# Tuning a minibinder against a plasmid stabilization protein

The target is a plasmid stabilization system protein from Methanococcaceae. Its binding site spans strands and helices, and the binder is an 86-residue miniprotein.

Target sequence: MKKIRVILSPDAFDVYNYLKNNLNYKQNNSLFNAINDKVKILKSNVHYGDAISKRLIPKEYINNYGISNLFRVELPQFWRMLYTITNYGINIIVVILDILDHKKYNKKFGYKTK

Starting binder sequence: MSKYKKPLIIGFSDKIILIYDPKKGRVIVNNLADEDEKLSEEEIEKAVEEIVKIAKEVGKEPPSKEEIRKLLRENKFFFVVFKEKN

In silico complex, binder last:
Amino acid sequence: MKKIRVILSPDAFDVYNYLKNNLNYKQNNSLFNAINDKVKILKSNVHYGDAISKRLIPKEYINNYGISNLFRVELPQFWRMLYTITNYGINIIVVILDILDHKKYNKKFGYKTK
Amino acid sequence: MSKYKKPLIIGFSDKIILIYDPKKGRVIVNNLADEDEKLSEEEIEKAVEEIVKIAKEVGKEPPSKEEIRKLLRENKFFFVVFKEKN
């Protein structure tokens, strides 16, 4: 029986930890709760996010993590959570690669900003 | 000793996943998979051993074992910074 584990990349960890340590701001609290809610969903449905076409995967993800798939989850305030699915032994690992605001997301995917 | 350029999943257990971050010379301890699970003292010692093993493999110096134990007991989600050896 396969187990589903959700982990954070170093970059996603820094965003998550920042939000966790700054919950006194309502916007951060809303984002933090939404991320945890989506993680809970991913633990039972790894295909919850929108699949990003393989040719549209930013090269830096391929270069840095060697991924062959990428998914996107919408978050409040136009944030996005990006994750990949991989196997490790009997586990299915969801690696959250980035948690990005709207501007950083557009820059990462090469969309024109402003 | 070669430098790691990519984060790696290292030191896997049922409750704890370790990721080495070569950019910042740290191990990230990830326990998002099972938020309600608690670590036994045996599991804590196993995680300490794995973190120390990673530090040796990458040629760096970890914090003391007692500092790592304290972090594991108090936090589900944190990092451990390695320092260069003298």

The target's strands present R5, I7, L8, Y88 and I93, while its helices contribute P10, F13, D14, Y16 and a patch formed by N63, N64 and Y65.

All structures and outcomes here are computed predictions, not laboratory measurements. Each trial makes substitutions in the template, the best design so far, and is compared with it.

## Trial 1

The binder changes I to M at position 17 and F to I at position 77, strand residues that rest on target I7 and F13, respectively. Is the variant predicted to bind more strongly or more weakly than the template?

More strongly, and it becomes the template. M17 adds target Y88 and I77 adds target L8, both keeping their earlier partners. Broader hydrophobic coverage may explain the gain, though neither substitution is tested alone.

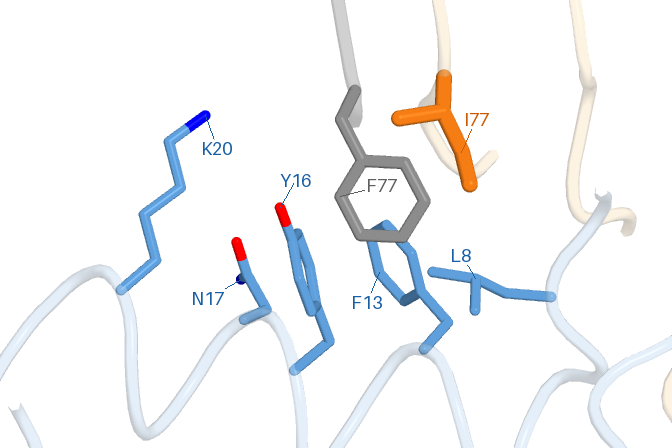
F to I at position 77, with the old side chain gray, the new one orange and target residues, including L8, F13 and Y16, blue. The close-ups each come from a single predicted structure, whose polar contacts are dashed; some don't hold up in repeat predictions, and the text doesn't count them.

## Trial 2

This trial combines P to G at position 7, N to I at position 30 and F to H at position 79. Binder loop residue P7 touches target N64 and Y65, while strand residues N30 and F79 touch target I7 and F13, respectively. What is the predicted consequence for target engagement?

Probably far weaker engagement, so the template stays. No reliable binding arrangement emerges. Glycine may loosen a loop that proline stiffens, but the three effects cannot be separated.

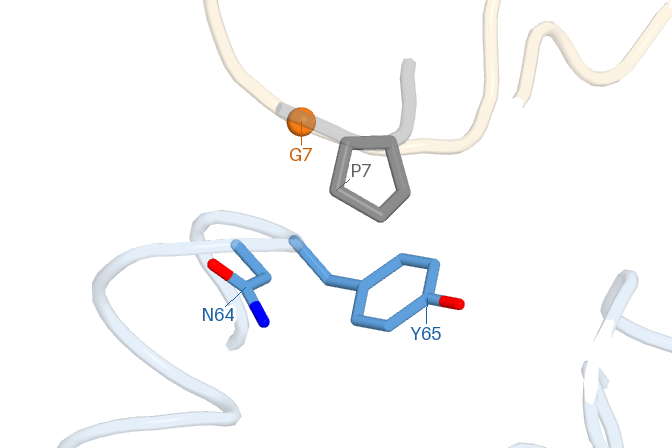
P to G at position 7 near target N64 and Y65, with the variant overlaid on the earlier pose.

## Trial 3

The substitutions are K to L at position 6, L to F at position 32 and I to L at position 77. In the binder's loops, K6 touches target N64, and L32 meets target R5 and I7; binder I77 touches target L8 and F13. True or false: this variant is predicted to outperform the template?

True, and it takes over as the template. F32 lies against target R5 and I7, L77 meets target F13 and Y16, and L6 only grazes target Y65. The larger ring at position 32 may cover its partners better.

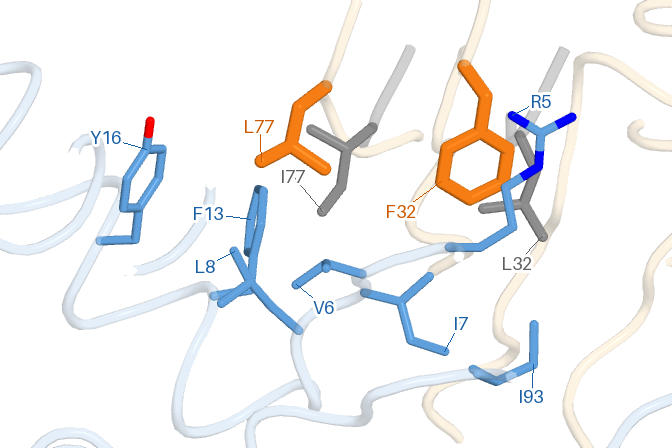
L to F at position 32 and I to L at position 77, with target residues including R5, I7, F13 and Y16.

## Trial 4

Changing F to L at position 32 removes the ring lying on target R5 and I7. Does this improve predicted binding?

No, it is a regression, and F32 stays. Leucine keeps target R5 but loses I7. Binder M17 also leaves target Y88, and binder R26 loses its hydrogen bond to the target P10 backbone. The ring therefore seems to help seat the wider interface.

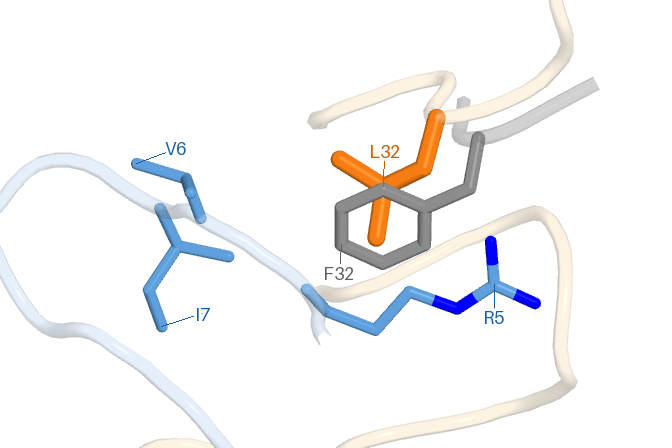
F to L at position 32 beside target R5, V6 and I7.

## Trial 5

Two strand residues change, R to D at position 26 and F to I at position 78. R26 forms a salt bridge with target D14 and a hydrogen bond to the target P10 backbone, while F78 only brushes target F13. For someone deciding whether to order this variant, is predicted binding better or worse?

Far worse, and the template is kept. The binder finds no dependable placement. Aspartate at position 26 would replace attraction to target D14 with repulsion, although the substitution at position 78 may also contribute.

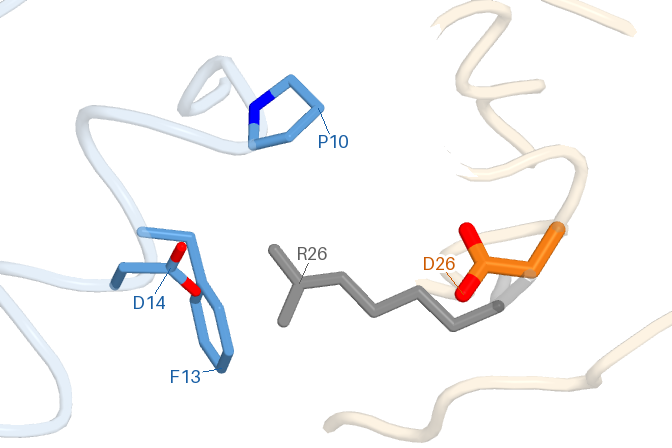
R to D at position 26, with target P10, F13 and D14.

## Trial 6

Changing G to F at position 11 adds a ring to a loop residue whose backbone hydrogen-bonds to target Y88. Is this predicted to be a stronger or weaker binder?

Neither, it is about on par, and G11 stays. F11 touches target Y88 and N91, but binder M17 loses its contact with Y88, so gain and loss may cancel.

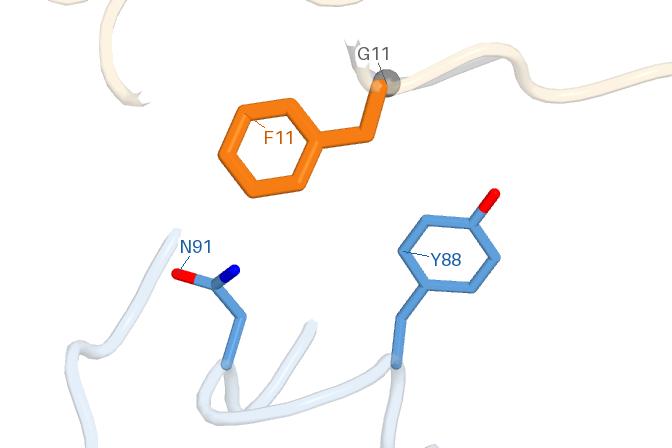
G to F at position 11 beside target Y88 and N91.

## Trial 7

The binder changes K to L at position 5, D to N at position 21 and I to V at position 28. Loop residue K5 grazes target N64. On the strands, D21 touches target P10, and I28 touches target P10 and F13. What should happen to modelled engagement?

It probably becomes far weaker, so the template stands. No convincing complex is predicted. Valine may leave a gap over target P10 and F13, and losing the charge at position 21 could also matter.

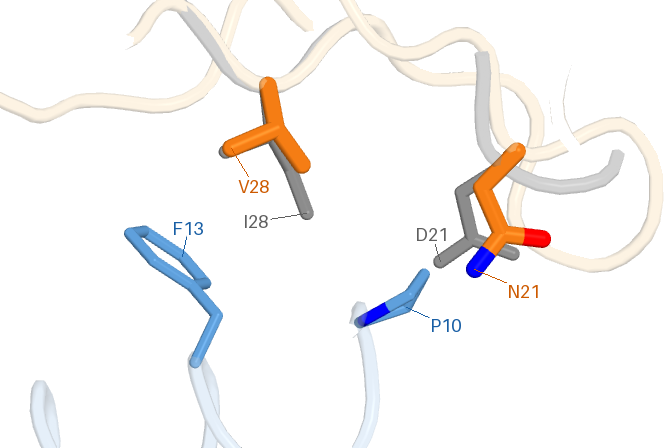
I to V at position 28 and D to N at position 21 near target P10 and F13, overlaid on the earlier pose.

## Trial 8

This variant carries L to N at position 6, K to T at position 24 and F to L at position 32, all in loops. L6 grazes target Y65, K24 forms a salt bridge with target D14, and F32 covers target R5 and I7. True or false: it is expected to bind better than the template?

False, it is predicted to fall far short and is set aside. N6 reaches target N64, but T24 has no lasting partner. L32 hydrogen-bonds through its backbone to target R5 yet loses I7, and binder R26 again loses its bond to target P10. The missing salt bridge plausibly compounds the cost seen in trial 4.

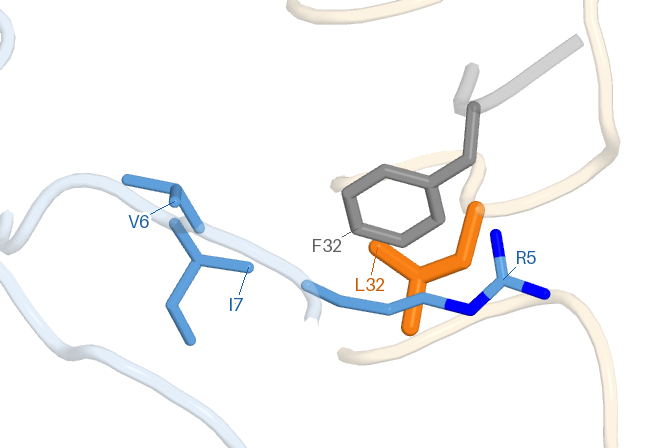
F to L at position 32, with target R5, V6 and I7.

## Trial 9

Two strand residues shrink, M to A at position 17 and D to G at position 21. M17 lies against target I7, Y88 and I93, and D21 against target P10. Is this an improvement in predicted binding?

No, it is a large regression, and the template is unchanged. The binder's placement becomes uncertain. Alanine is probably too short to span the hydrophobic patch, and glycine may destabilize the strand.

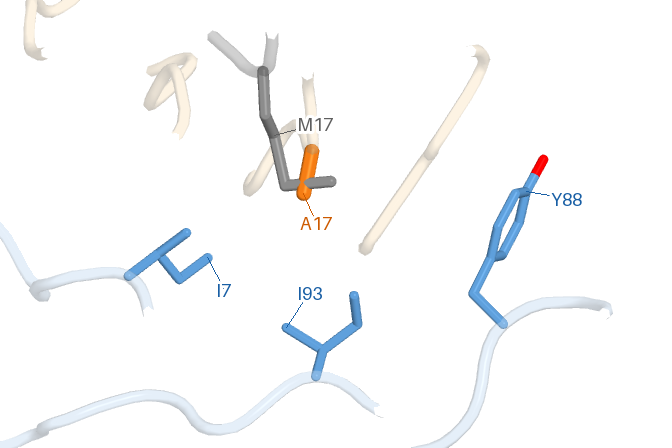
M to A at position 17 among target I7, Y88 and I93.

## Trial 10

Changing L to K at position 6 restores the starting residue where leucine only skims target Y65. Before ordering it, should one expect better or worse binding?

Far better predicted binding, making this the template. K6 rests on target N63 and hydrogen-bonds to its backbone, while binder P7 gains target N64. Lysine's long chain and polar tip seem well suited to anchoring this loop.

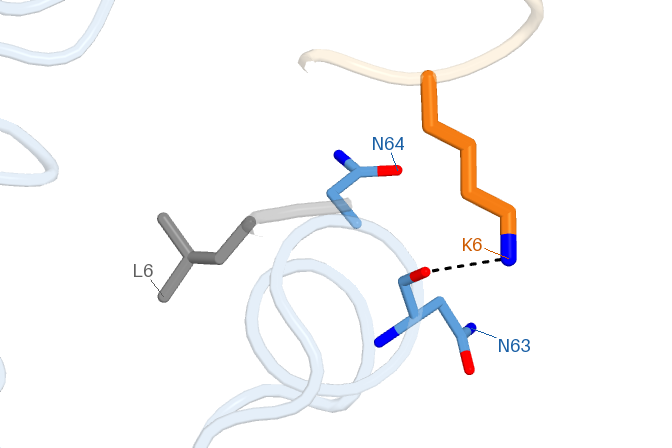
L to K at position 6 near target N63 and N64, with the old binder overlaid on the new pose.

## Trial 11

The substitutions are D to Y at position 36, a loop residue without a steady target partner, and F to W at position 78, which brushes target F13. Is modelled binding stronger or weaker?

Far weaker, so neither is kept. Y36 and W78 gain no partners, but contacts shift elsewhere. Despite some gains, including a salt bridge from binder D14 to target K3, binder K6, M17 and F32 lose packing against target N63, I93 and R5, respectively. The bulkier residues may alter how the binder sits.

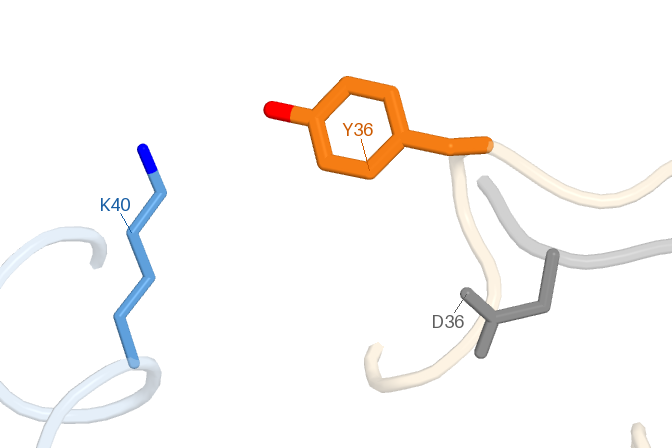
D to Y at position 36, with target K40 and the old binder overlaid on the new pose.

## Trial 12

Changing D to I at position 21 puts a branched hydrophobic residue where aspartate touches target P10. What is the predicted effect on engagement?

Probably far weaker engagement, and D21 stays. No trustworthy bound pose emerges. The P10 contact alone does not explain this; aspartate might help organize the nearby binder segment carrying K24 and R26.

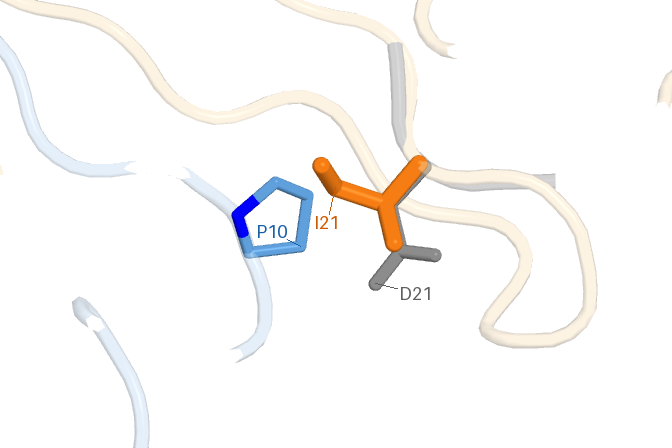
D to I at position 21 near target P10, with the variant overlaid on the earlier pose.

## Trial 13

Changing F to E at position 79 replaces a strand residue resting on target F13 with an acidic one. True or false: the variant is predicted to outperform the template?

True, and it becomes the template. E79 still touches target F13, so that contact needs no ring. It also sits near the like charge of target D14, which is normally unfavorable, so the contacts do not explain the gain.

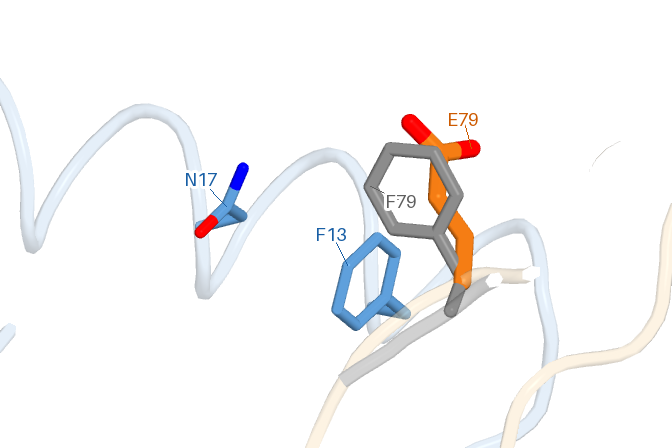
F to E at position 79 beside target F13 and N17.

## Trial 14

The binder changes K to Y at position 6, D to K at position 14 and N to L at position 30. K6 holds target N63, binder D14 grazes target R5, and N30 touches target I7 and hydrogen-bonds to the target L8 backbone. Does predicted binding improve?

No, it regresses sharply, and the template stays. Y6 shifts to target P10, N64 and Y65, and K14 makes a backbone hydrogen bond to target R5. L30 keeps target I7, which binder M17 loses. Giving up the hydrogen bonds to target N63 and L8 may outweigh the new contacts.

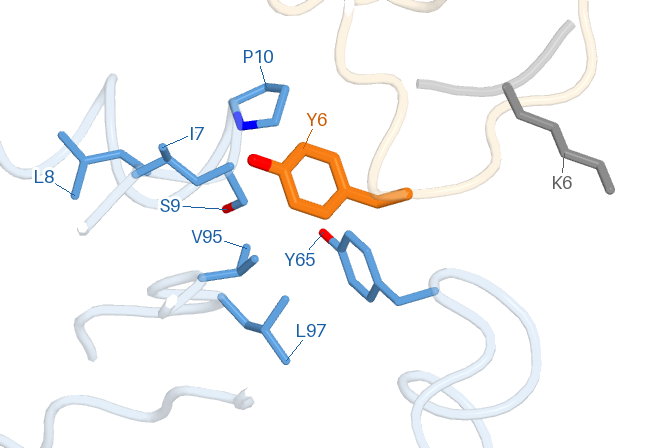
K to Y at position 6, with target residues including P10 and Y65 and the old binder overlaid on the new pose.

## Trial 15

Changing F to H at position 78 puts a more polar ring at a strand position that hardly meets target F13. If this variant were ordered, would its expected binding be better or worse?

Far worse, so F78 stays. H78 is equally marginal at the interface, but other contacts rearrange: binder F12 gains target Y88 and N91, while binder K6 and P7 lose packing on target N63 and N64. Phenylalanine may support the binder's own structure, which would also fit trials 5 and 11.

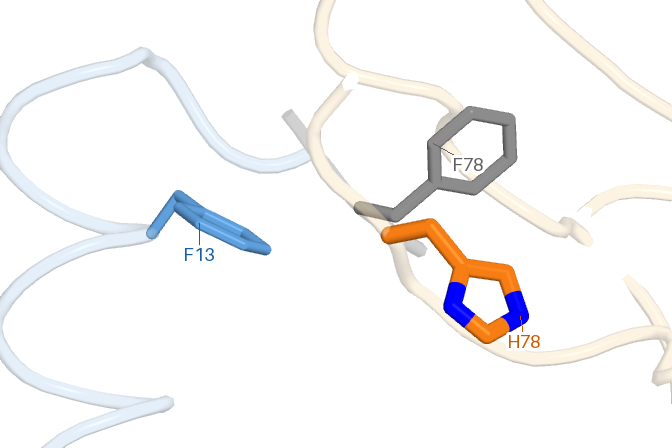
F to H at position 78 beside target F13.

## Trial 16

This trial combines I to A at position 19, I to A at position 28 and F to D at position 32. On the target, strand residue I19 covers I7 and P10, I28 covers P10 and F13, and F32 covers R5 and I7. Is the binder predicted to be stronger or weaker without these three side chains of its own?

Far weaker, and the template is retained. A19 keeps only target I7, A28 grazes target L8 and P10, and D32 turns to a salt bridge with target K43. That charge pair apparently cannot replace so much hydrophobic packing.

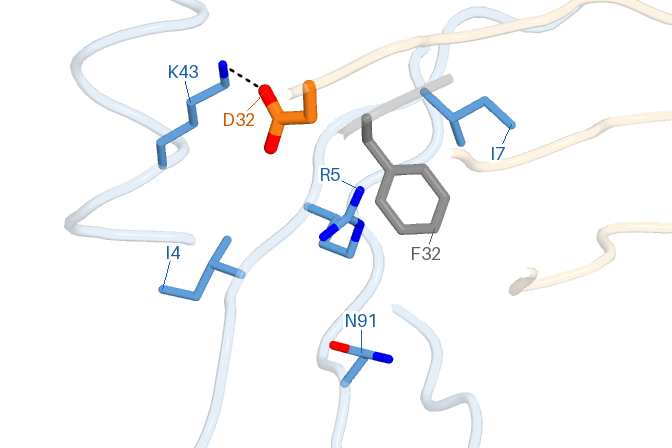
F to D at position 32, with target residues including R5, I7 and K43.

## The resulting design

The best design overall comes from trial 13 and is predicted to bind far better than the start.

Final sequence: MSKYKKPLIIGFSDKIMLIYDPKKGRVIVNNFADEDEKLSEEEIEKAVEEIVKIAKEVGKEPPSKEEIRKLLRENKLFEVVFKEKN

It carries I to M at position 17, L to F at position 32, F to L at position 77 and F to E at position 79.

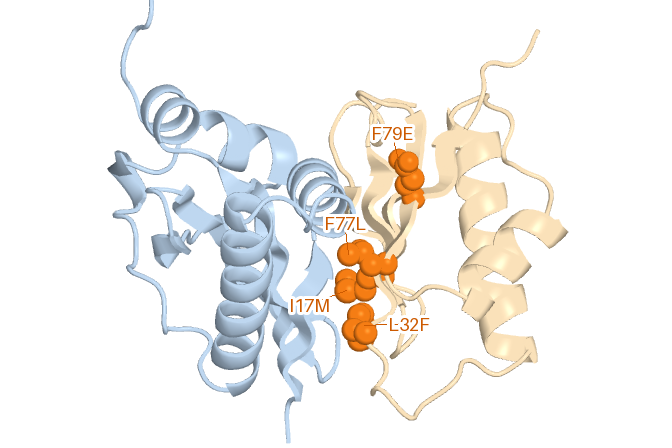
The final complex, with the target pale blue, the binder pale orange and side chains that differ from the start as orange spheres.

## What this target wants from a binder

The predictions favor broad hydrophobic coverage: flexible M17 against target I7, Y88 and I93, branched I19 and I28 around target P10, aromatic F32 over target R5 and I7, and L77 against target F13 and Y16. Of these, only F32 is supported by a single-substitution comparison.

Around that patch, they favor polar anchors: binder K6 at target N63, positive K24 and R26 opposite target D14, and N30 at the target L8 backbone. They also prefer binder D21, F78 and E79, for reasons the contacts leave unclear.

The predictions discourage replacing binder D21 or F78, or shrinking F32. Variants that trim the other hydrophobic side chains or remove a positive charge facing target D14 also fare poorly, though those substitutions appear only in combinations.